Target, a flavin reductase-like domain-containing protein: MSESGSGSFEALVARLDYPMFLVTTRAGDDTAGCLVGFASQTSINPPRFMIGLSKKNHTFRVARNATHLAVHVVARRQLLLAQLFGSETGDRVNKFDRCAWHGGPEGLPVLDDADAWFVGAIRRRFDLGDHVGHLLEPVAGESPDALDDWITFADVRDLTPGHEA

Starting binder, a nanobody (VHH): QLQLVESGGGLVQPGGSLRLSCAASGFTFSSRMMAWVRQPHGKGLEYIAQINPDGGTTYYSDSVKGRFTISRDNAKNTLYLQMNSLKPEDTAMYYCAKSGGGRGRGKKYKGQGTQVTVSS

Here is the predicted structure of the unmutated complex.
Amino acid sequence: MSESGSGSFEALVARLDYPMFLVTTRAGDDTAGCLVGFASQTSINPPRFMIGLSKKNHTFRVARNATHLAVHVVARRQLLLAQLFGSETGDRVNKFDRCAWHGGPEGLPVLDDADAWFVGAIRRRFDLGDHVGHLLEPVAGESPDALDDWITFADVRDLTPGHEA
Amino acid sequence: QLQLVESGGGLVQPGGSLRLSCAASGFTFSSRMMAWVRQPHGKGLEYIAQINPDGGTTYYSDSVKGRFTISRDNAKNTLYLQMNSLKPEDTAMYYCAKSGGGRGRGKKYKGQGTQVTVSS
Repeated sequence: MSESGSGSFEALVARLDYPMFLVTTRAGDDTAGCLVGFASQTSINPPRFMIGLSKKNHTFRVARNATHLAVHVVARRQLLLAQLFGSETGDRVNKFDRCAWHGGPEGLPVLDDADAWFVGAIRRRFDLGDHVGHLLEPVAGESPDALDDWITFADVRDLTPGHEA
Repeated sequence: QLQLVESGGGLVQPGGSLRLSCAASGFTFSSRMMAWVRQPHGKGLEYIAQINPDGGTTYYSDSVKGRFTISRDNAKNTLYLQMNSLKPEDTAMYYCAKSGGGRGRGKKYKGQGTQVTVSS
């Protein structure tokens, strides 16, 4: 049965661990951001990186009219920042009122507390199911000489409490 | 003590040129990405140019691409912005900016700025 195969796939992916990124964007006066796990480099030459945004996420709705995304790497000590961007309470609270940021390349919000970031131009969009893939061409960014600590899926999976945090 | 001191601004006619300088101290200049940002009166900051530590890779916003050139002299701890073909819309306070540093210390630091006014 296809459900038995789907169940095995779901068990496999639930056991994997992978980097999580904070993604921000701007379209006109609208800014948005969220925590993203569906992300990977997809080409070395030319450099390409793909970001999957959920069709239900407010960030996707802003990104539909945007030309660029900013992709951030944050360390585990910044777990509260990752939680802010991963929370659904962002609809009631402007996340950018709750964190330090500045205007970066192409006017995108760049998070001050990120250890590394890049801004990518959106070159193509791919309907992937419940997510849309955004293929990025990096145009600007910052990384330190060493980057050896970052938020992963395992770090944020365990932060879904049964009551207020 | 970390300092960024911009200079070279002034009044210039449309079509003119200016070269801005930013003297940096209090950090290892040669290891940091540096940027120029500008703020027109009553408006937000605009990120206009960026240069990697070794000077080999640059970024320019569409508003200045082809007219402005960012450069650095790591021996003199100085960042430059050559501005050619200036337009009235380039009128702004110009700031150099340093990357915020590594691990959890990501705040950008900028200097006091230098005013550029493009007017006939």

The site spanned target strands and loops, with H102, P105, V139 and A140 offering packing surfaces among the acidic E106, D112 and E142, and the basic R77 also within reach. Numbering is sequential along each chain and follows no antibody scheme. All structures and effects described here were computed from models of the interface, and none was measured. Each step changed the parent, meaning the best design up to that point.

## Step 1: position 99

The first change was S to R at position 99 in CDR3, where serine hydrogen-bonded to target E142 and lay against it. Predicted affinity fell, and the parent was kept. The variant could not be placed reliably on the target. Although arginine complements glutamate in charge, it may have been too large here.

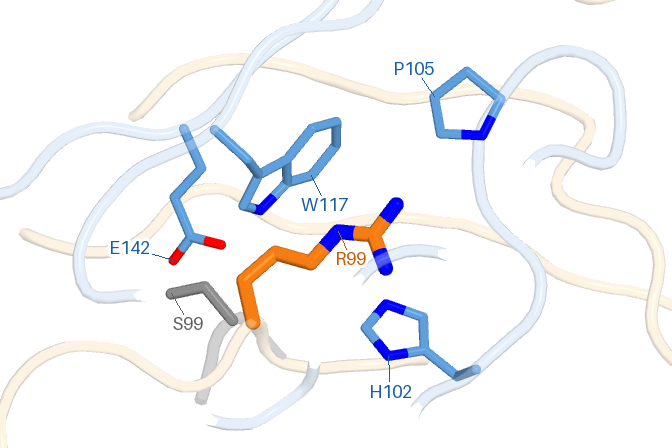
S to R at position 99 on the parent's pose, with the old side chain gray, the new one orange, and target residues including W117 and E142 blue. Each close-up shows one of several predicted models, with close polar atoms joined by dashes; some don't hold up in repeat predictions, and the text doesn't count them.

## Step 2: position 59

In CDR2, binder Y59 rested on target P105, E106, V139 and A140, and hydrogen-bonded to both the backbone and side chain of E106. With Y to W at position 59, the nanobody was predicted to bind worse. No dependable pose emerged, perhaps because tryptophan is bulkier and lacks the hydroxyl. Tyrosine stayed.

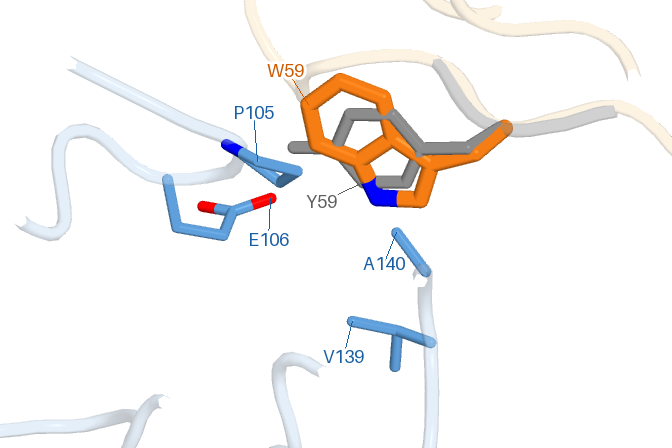
Y to W at position 59 on the parent's pose, with target P105, E106, V139 and A140.

## Step 3: position 107

K to E at position 107 reversed a charge that lay against target D112, in the glycine-rich stretch following binder S99. Predicted binding was reduced, and the change was dropped. The pose was uncertain, but repulsion between two carboxylates is a plausible cause.

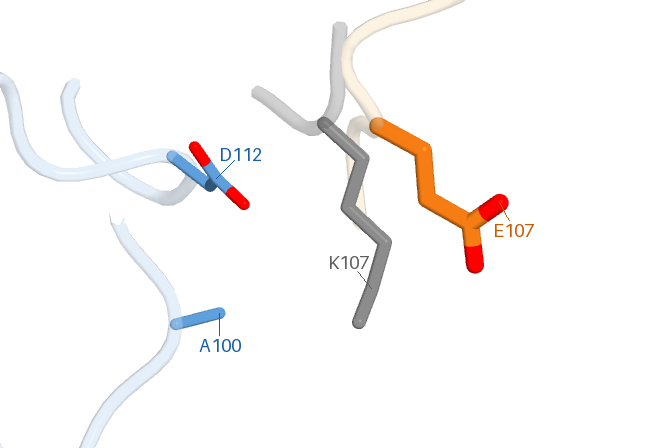
K to E at position 107 on the parent's pose, with target A100 and D112.

## Step 4: position 108

The neighboring binder lysine leaned on target H102. Changing K to M at position 108 raised predicted affinity sharply, and this variant became the parent. Methionine kept that contact, while binder R105 and G106 gained backbone-to-backbone hydrogen bonds with target A114. A long, uncharged side chain probably sat better against the histidine ring and let the preceding stretch settle onto the target.

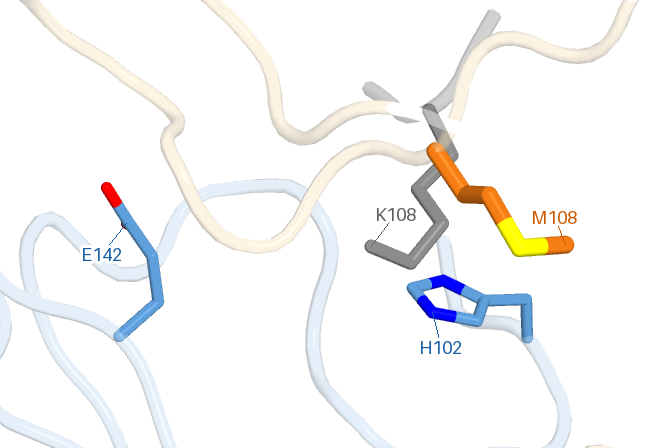
K to M at position 108, with target H102 and E142.

## Step 5: positions 52, 58 and 59

Three CDR2 changes came together: N to D at position 52, T to V at position 58 and Y to N at position 59. The asparagine had no steady contact, the threonine grazed target V139, and the tyrosine held target P105, E106 and A140. Predicted binding was greatly reduced, so the parent stood. With no reliable pose, loss of the tyrosine ring is only a suspected cause.

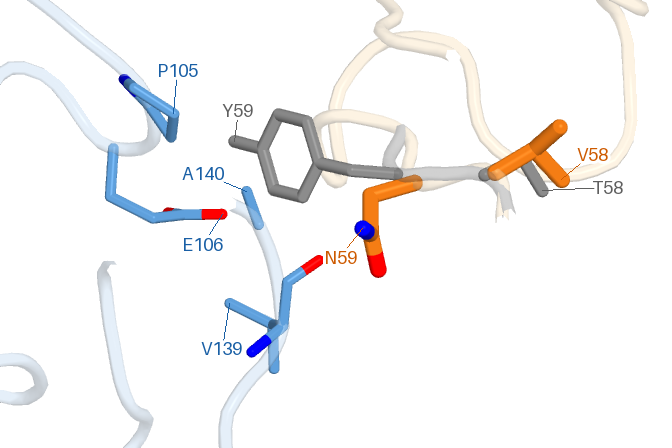
Y to N at position 59 and T to V at position 58 on the parent's pose, with target P105, E106 and V139.

## Step 6: positions 33, 50 and 103

This step combined M to E at position 33 in CDR1, Q to R at position 50 in CDR2 and R to G at position 103. The old residues met target E142, the G141 backbone and R77, respectively. The variant was predicted to bind far worse and was discarded. Its placement was unresolved, although an acid beside target E142 may have contributed.

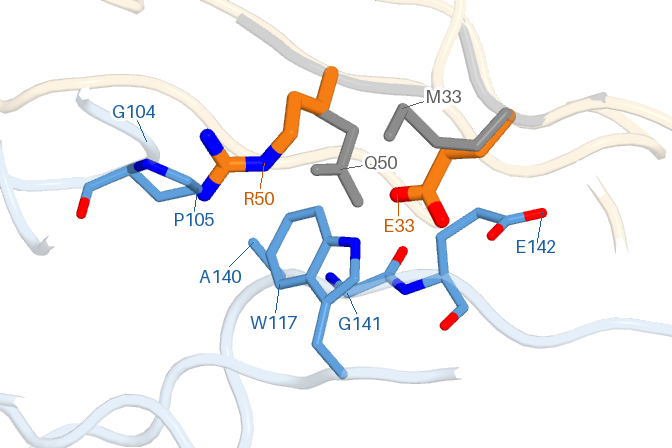
Q to R at position 50 and M to E at position 33 on the parent's pose, with target G141 and E142.

## Step 7: positions 59, 103 and 105

Y to T at position 59 accompanied R to Q at position 103 and R to F at position 105. The tyrosine had bonded to target E106, and binder R103 had touched target R77. Binder R105 had made a salt bridge to target E142 and contacted A114 and P144. Predicted affinity fell steeply, and none of the changes was kept. No trustworthy pose was found, but removing the tyrosine was again a possible cause.

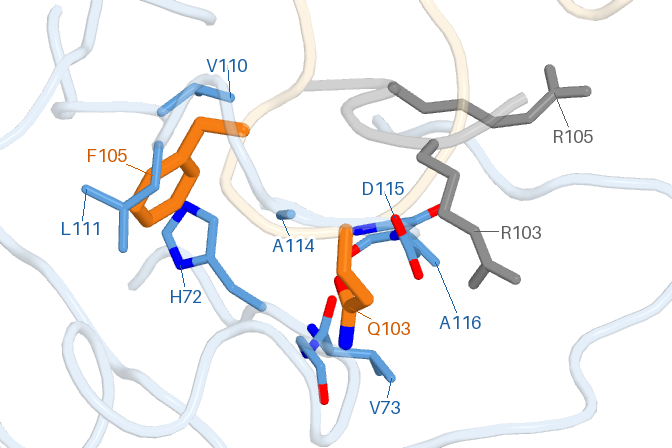
R to F at position 105 and R to Q at position 103 on the parent's pose, with target A114 and D115.

## Step 8: position 52

N to G at position 52 removed a CDR2 side chain with no steady target contact. Predicted binding was reduced, so asparagine remained. Glycine made no steady contact either, and the contacts did not explain the loss.

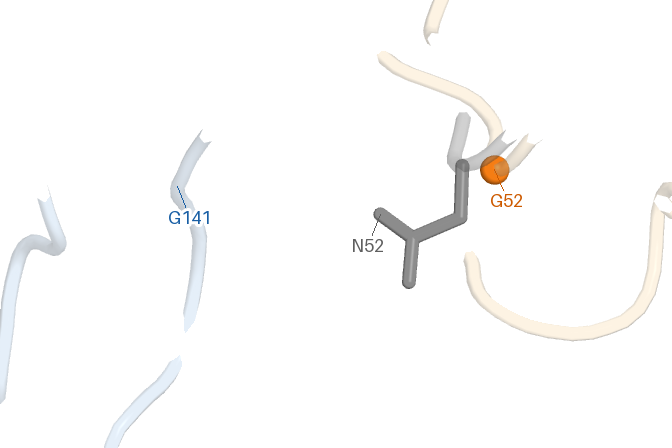
N to G at position 52, with target G141.

## Step 9: positions 59, 103 and 107

The changes were Y to D at position 59, R to F at position 103 and K to G at position 107, replacing residues that met target E106, R77 and D112, respectively. The variant was predicted to bind much worse and was set aside. Its pose was undetermined. Aspartate might have repelled target E106, though the three effects could not be separated.

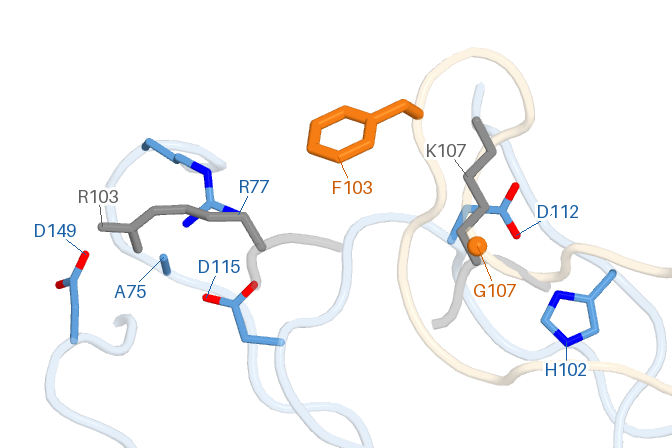
R to F at position 103 and K to G at position 107 on the parent's pose, with target R77 and D112.

## Step 10: position 108

M to S at position 108 shortened the side chain resting on target H102. Predicted affinity fell markedly, and methionine was retained. Serine only brushed target H102 and D112, and the nanobody shifted. Binder R105 and G106 lost their backbone bonds to target A114, and G106 also lost one to target D112. This suggested that methionine's benefit involved packing, beyond simply removing lysine's charge.

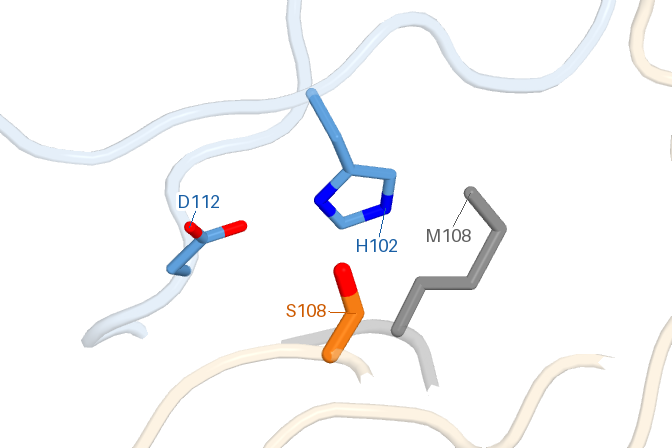
M to S at position 108, with target H102 and D112.

## Step 11: positions 32, 105 and 106

R to N at position 32 in CDR1 joined R to M at position 105 and G to I at position 106. Binder R32 had no steady contact, R105 paired with target E142, and the G106 backbone bonded to target H102, D112 and A114. Predicted binding was strongly reduced, leaving the parent in place. No convincing pose resulted. One possibility is that branched isoleucine obstructed the close approach that glycine allowed.

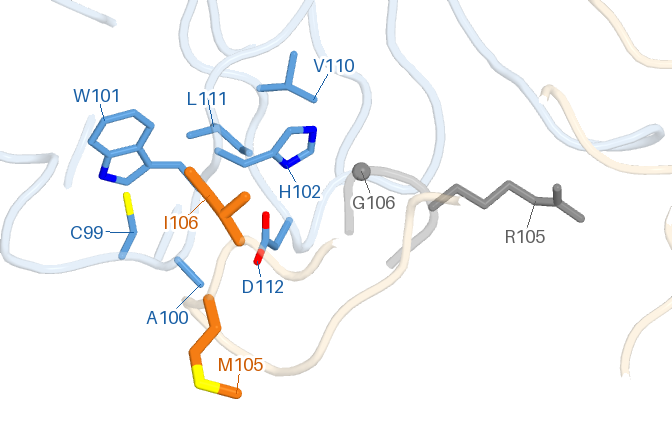
G to I at position 106 and R to M at position 105 on the parent's pose, with target H102, L111 and D112.

## Step 12: positions 33, 103 and 105

This step combined M to N at position 33, R to S at position 103 and R to F at position 105. Binder M33 had rested on target E142, R103 had faced the like charge of target R77, and R105 had contacted target A114, E142 and P144. Predicted affinity rose greatly, and all three changes passed into the new parent.

Binder N33 hydrogen-bonded to target E142 and the G141 backbone, while the backbone of binder S103 bonded to target R77. Binder F105 lay against target E142, S143 and P144, with its backbone bonded to A114, D115 and W117. The unchanged binder R32 now formed salt bridges with target E142 and D145 and bonded to the S143 backbone. In exchange, binder S99, G104 and G106 lost hydrogen bonds to target E142, D115 and D112, respectively.

Relief of charge repulsion and a rebuilt polar network probably helped, but no single change could be credited. The same phenylalanine had appeared in step 7, so the accompanying changes mattered.

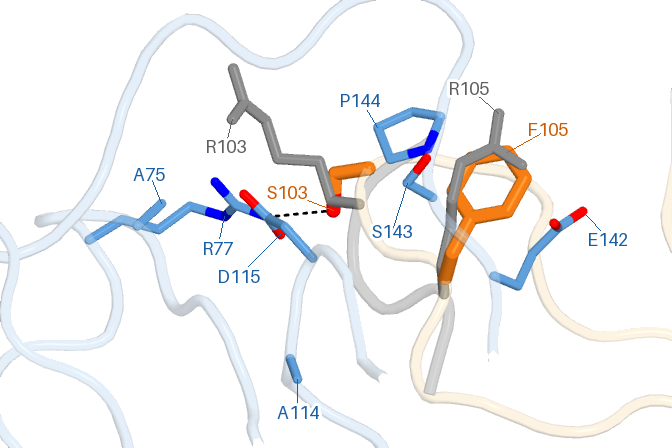
R to F at position 105 and R to S at position 103, with target R77, D115, E142 and P144.

## Step 13: position 99

Binder S99 now hydrogen-bonded to target W117 and touched E142. S to T at position 99 added only a methyl group, yet predicted affinity fell sharply and serine was kept. Threonine touched both residues without the hydrogen bond. Binder R32 lost its links to target E142 and S143, and binder F105 its backbone bond to target D115, suggesting that extra bulk disturbed the network.

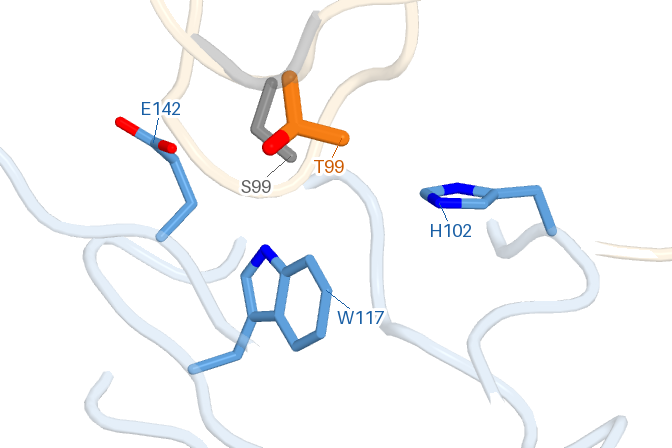
S to T at position 99, with target H102, W117 and E142.

## Step 14: position 99

S to M at position 99 replaced the same partner of target W117 and E142 with a flexible, nonpolar residue. Predicted binding was greatly reduced, and serine again stayed. Methionine touched both residues but made no hydrogen bond. Binder G106 regained its backbone bond to target D112, while binder F105 lost its bond to target D115. The position appeared to need a small polar group.

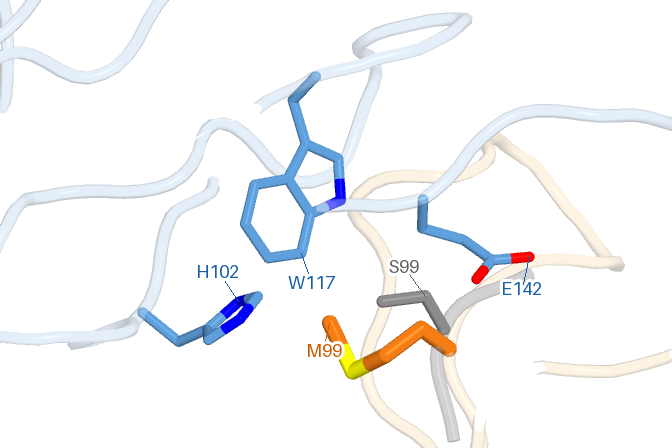
S to M at position 99, with target H102, W117 and E142.

## Step 15: positions 32, 103 and 108

R to K at position 32 came with S to T at position 103 and M to D at position 108. The arginine had engaged target E142, S143 and D145, the serine target R77, and the methionine target H102. The variant was predicted to bind far worse and was dropped. It had no reliable pose. Losing methionine's packing could have contributed, as could the other two changes.

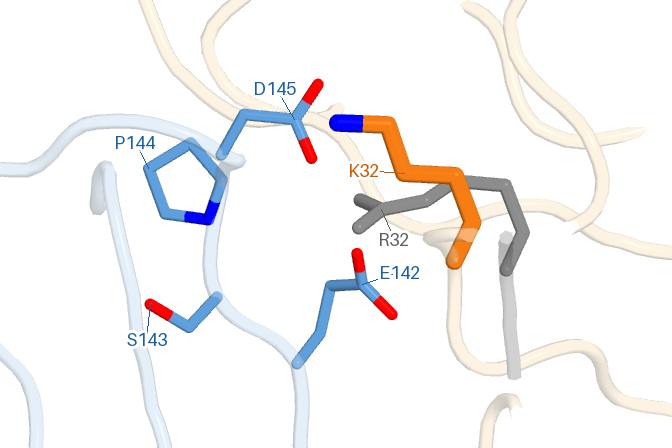
R to K at position 32, with target E142, S143, P144 and D145.

## Step 16: position 108

M to S at position 108 was tried again in the newer parent, where methionine still lay on target H102. Predicted affinity fell steeply, and the parent was retained. This time the nanobody could not be placed with confidence, consistent with a continuing need for the longer side chain.

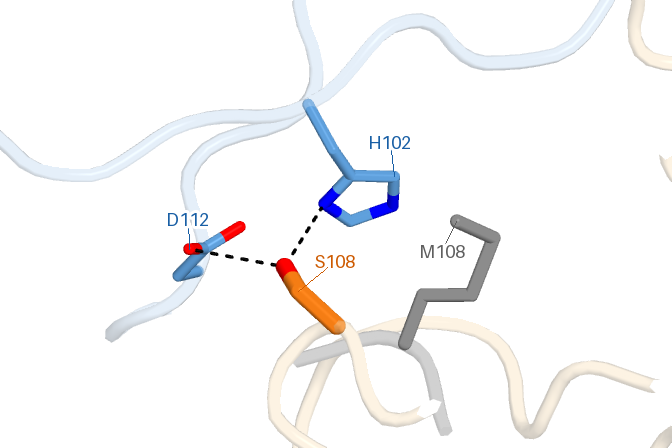
M to S at position 108, with target H102 and D112.

## The resulting design

The best design came from step 12 and was predicted to bind far better than the start, with a confidently modelled interface. It carried N33, S103 and F105, together with M108 from step 4.

Final binder: QLQLVESGGGLVQPGGSLRLSCAASGFTFSSRNMAWVRQPHGKGLEYIAQINPDGGTTYYSDSVKGRFTISRDNAKNTLYLQMNSLKPEDTAMYYCAKSGGGSGFGKMYKGQGTQVTVSS

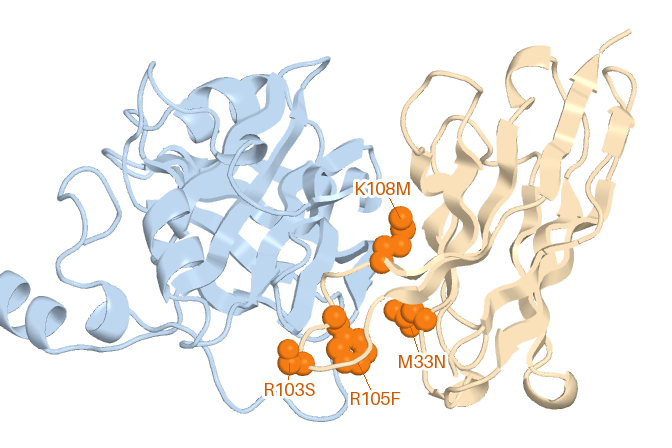
The final complex, with the target pale blue, the binder pale orange and side chains that differ from the start as orange spheres.

The predictions favored three binder side chains tested individually: tyrosine at 59 to pack and hydrogen-bond around target P105 and E106, small polar serine at 99 beside target W117, and long, uncharged methionine at 108 against target H102. As a group, they favored asparagine at 33 by target E142, neutral serine at 103 by target R77, and phenylalanine at 105 against target P144. In that setting, binder R32 paired with target E142 and D145, and the binder backbone from 105 to 107 bonded to target D112, A114 and D115.

They argued against enlarging binder residue 99, shortening 108, replacing the tyrosine at 59, or placing an acid at 107 or glycine at 52.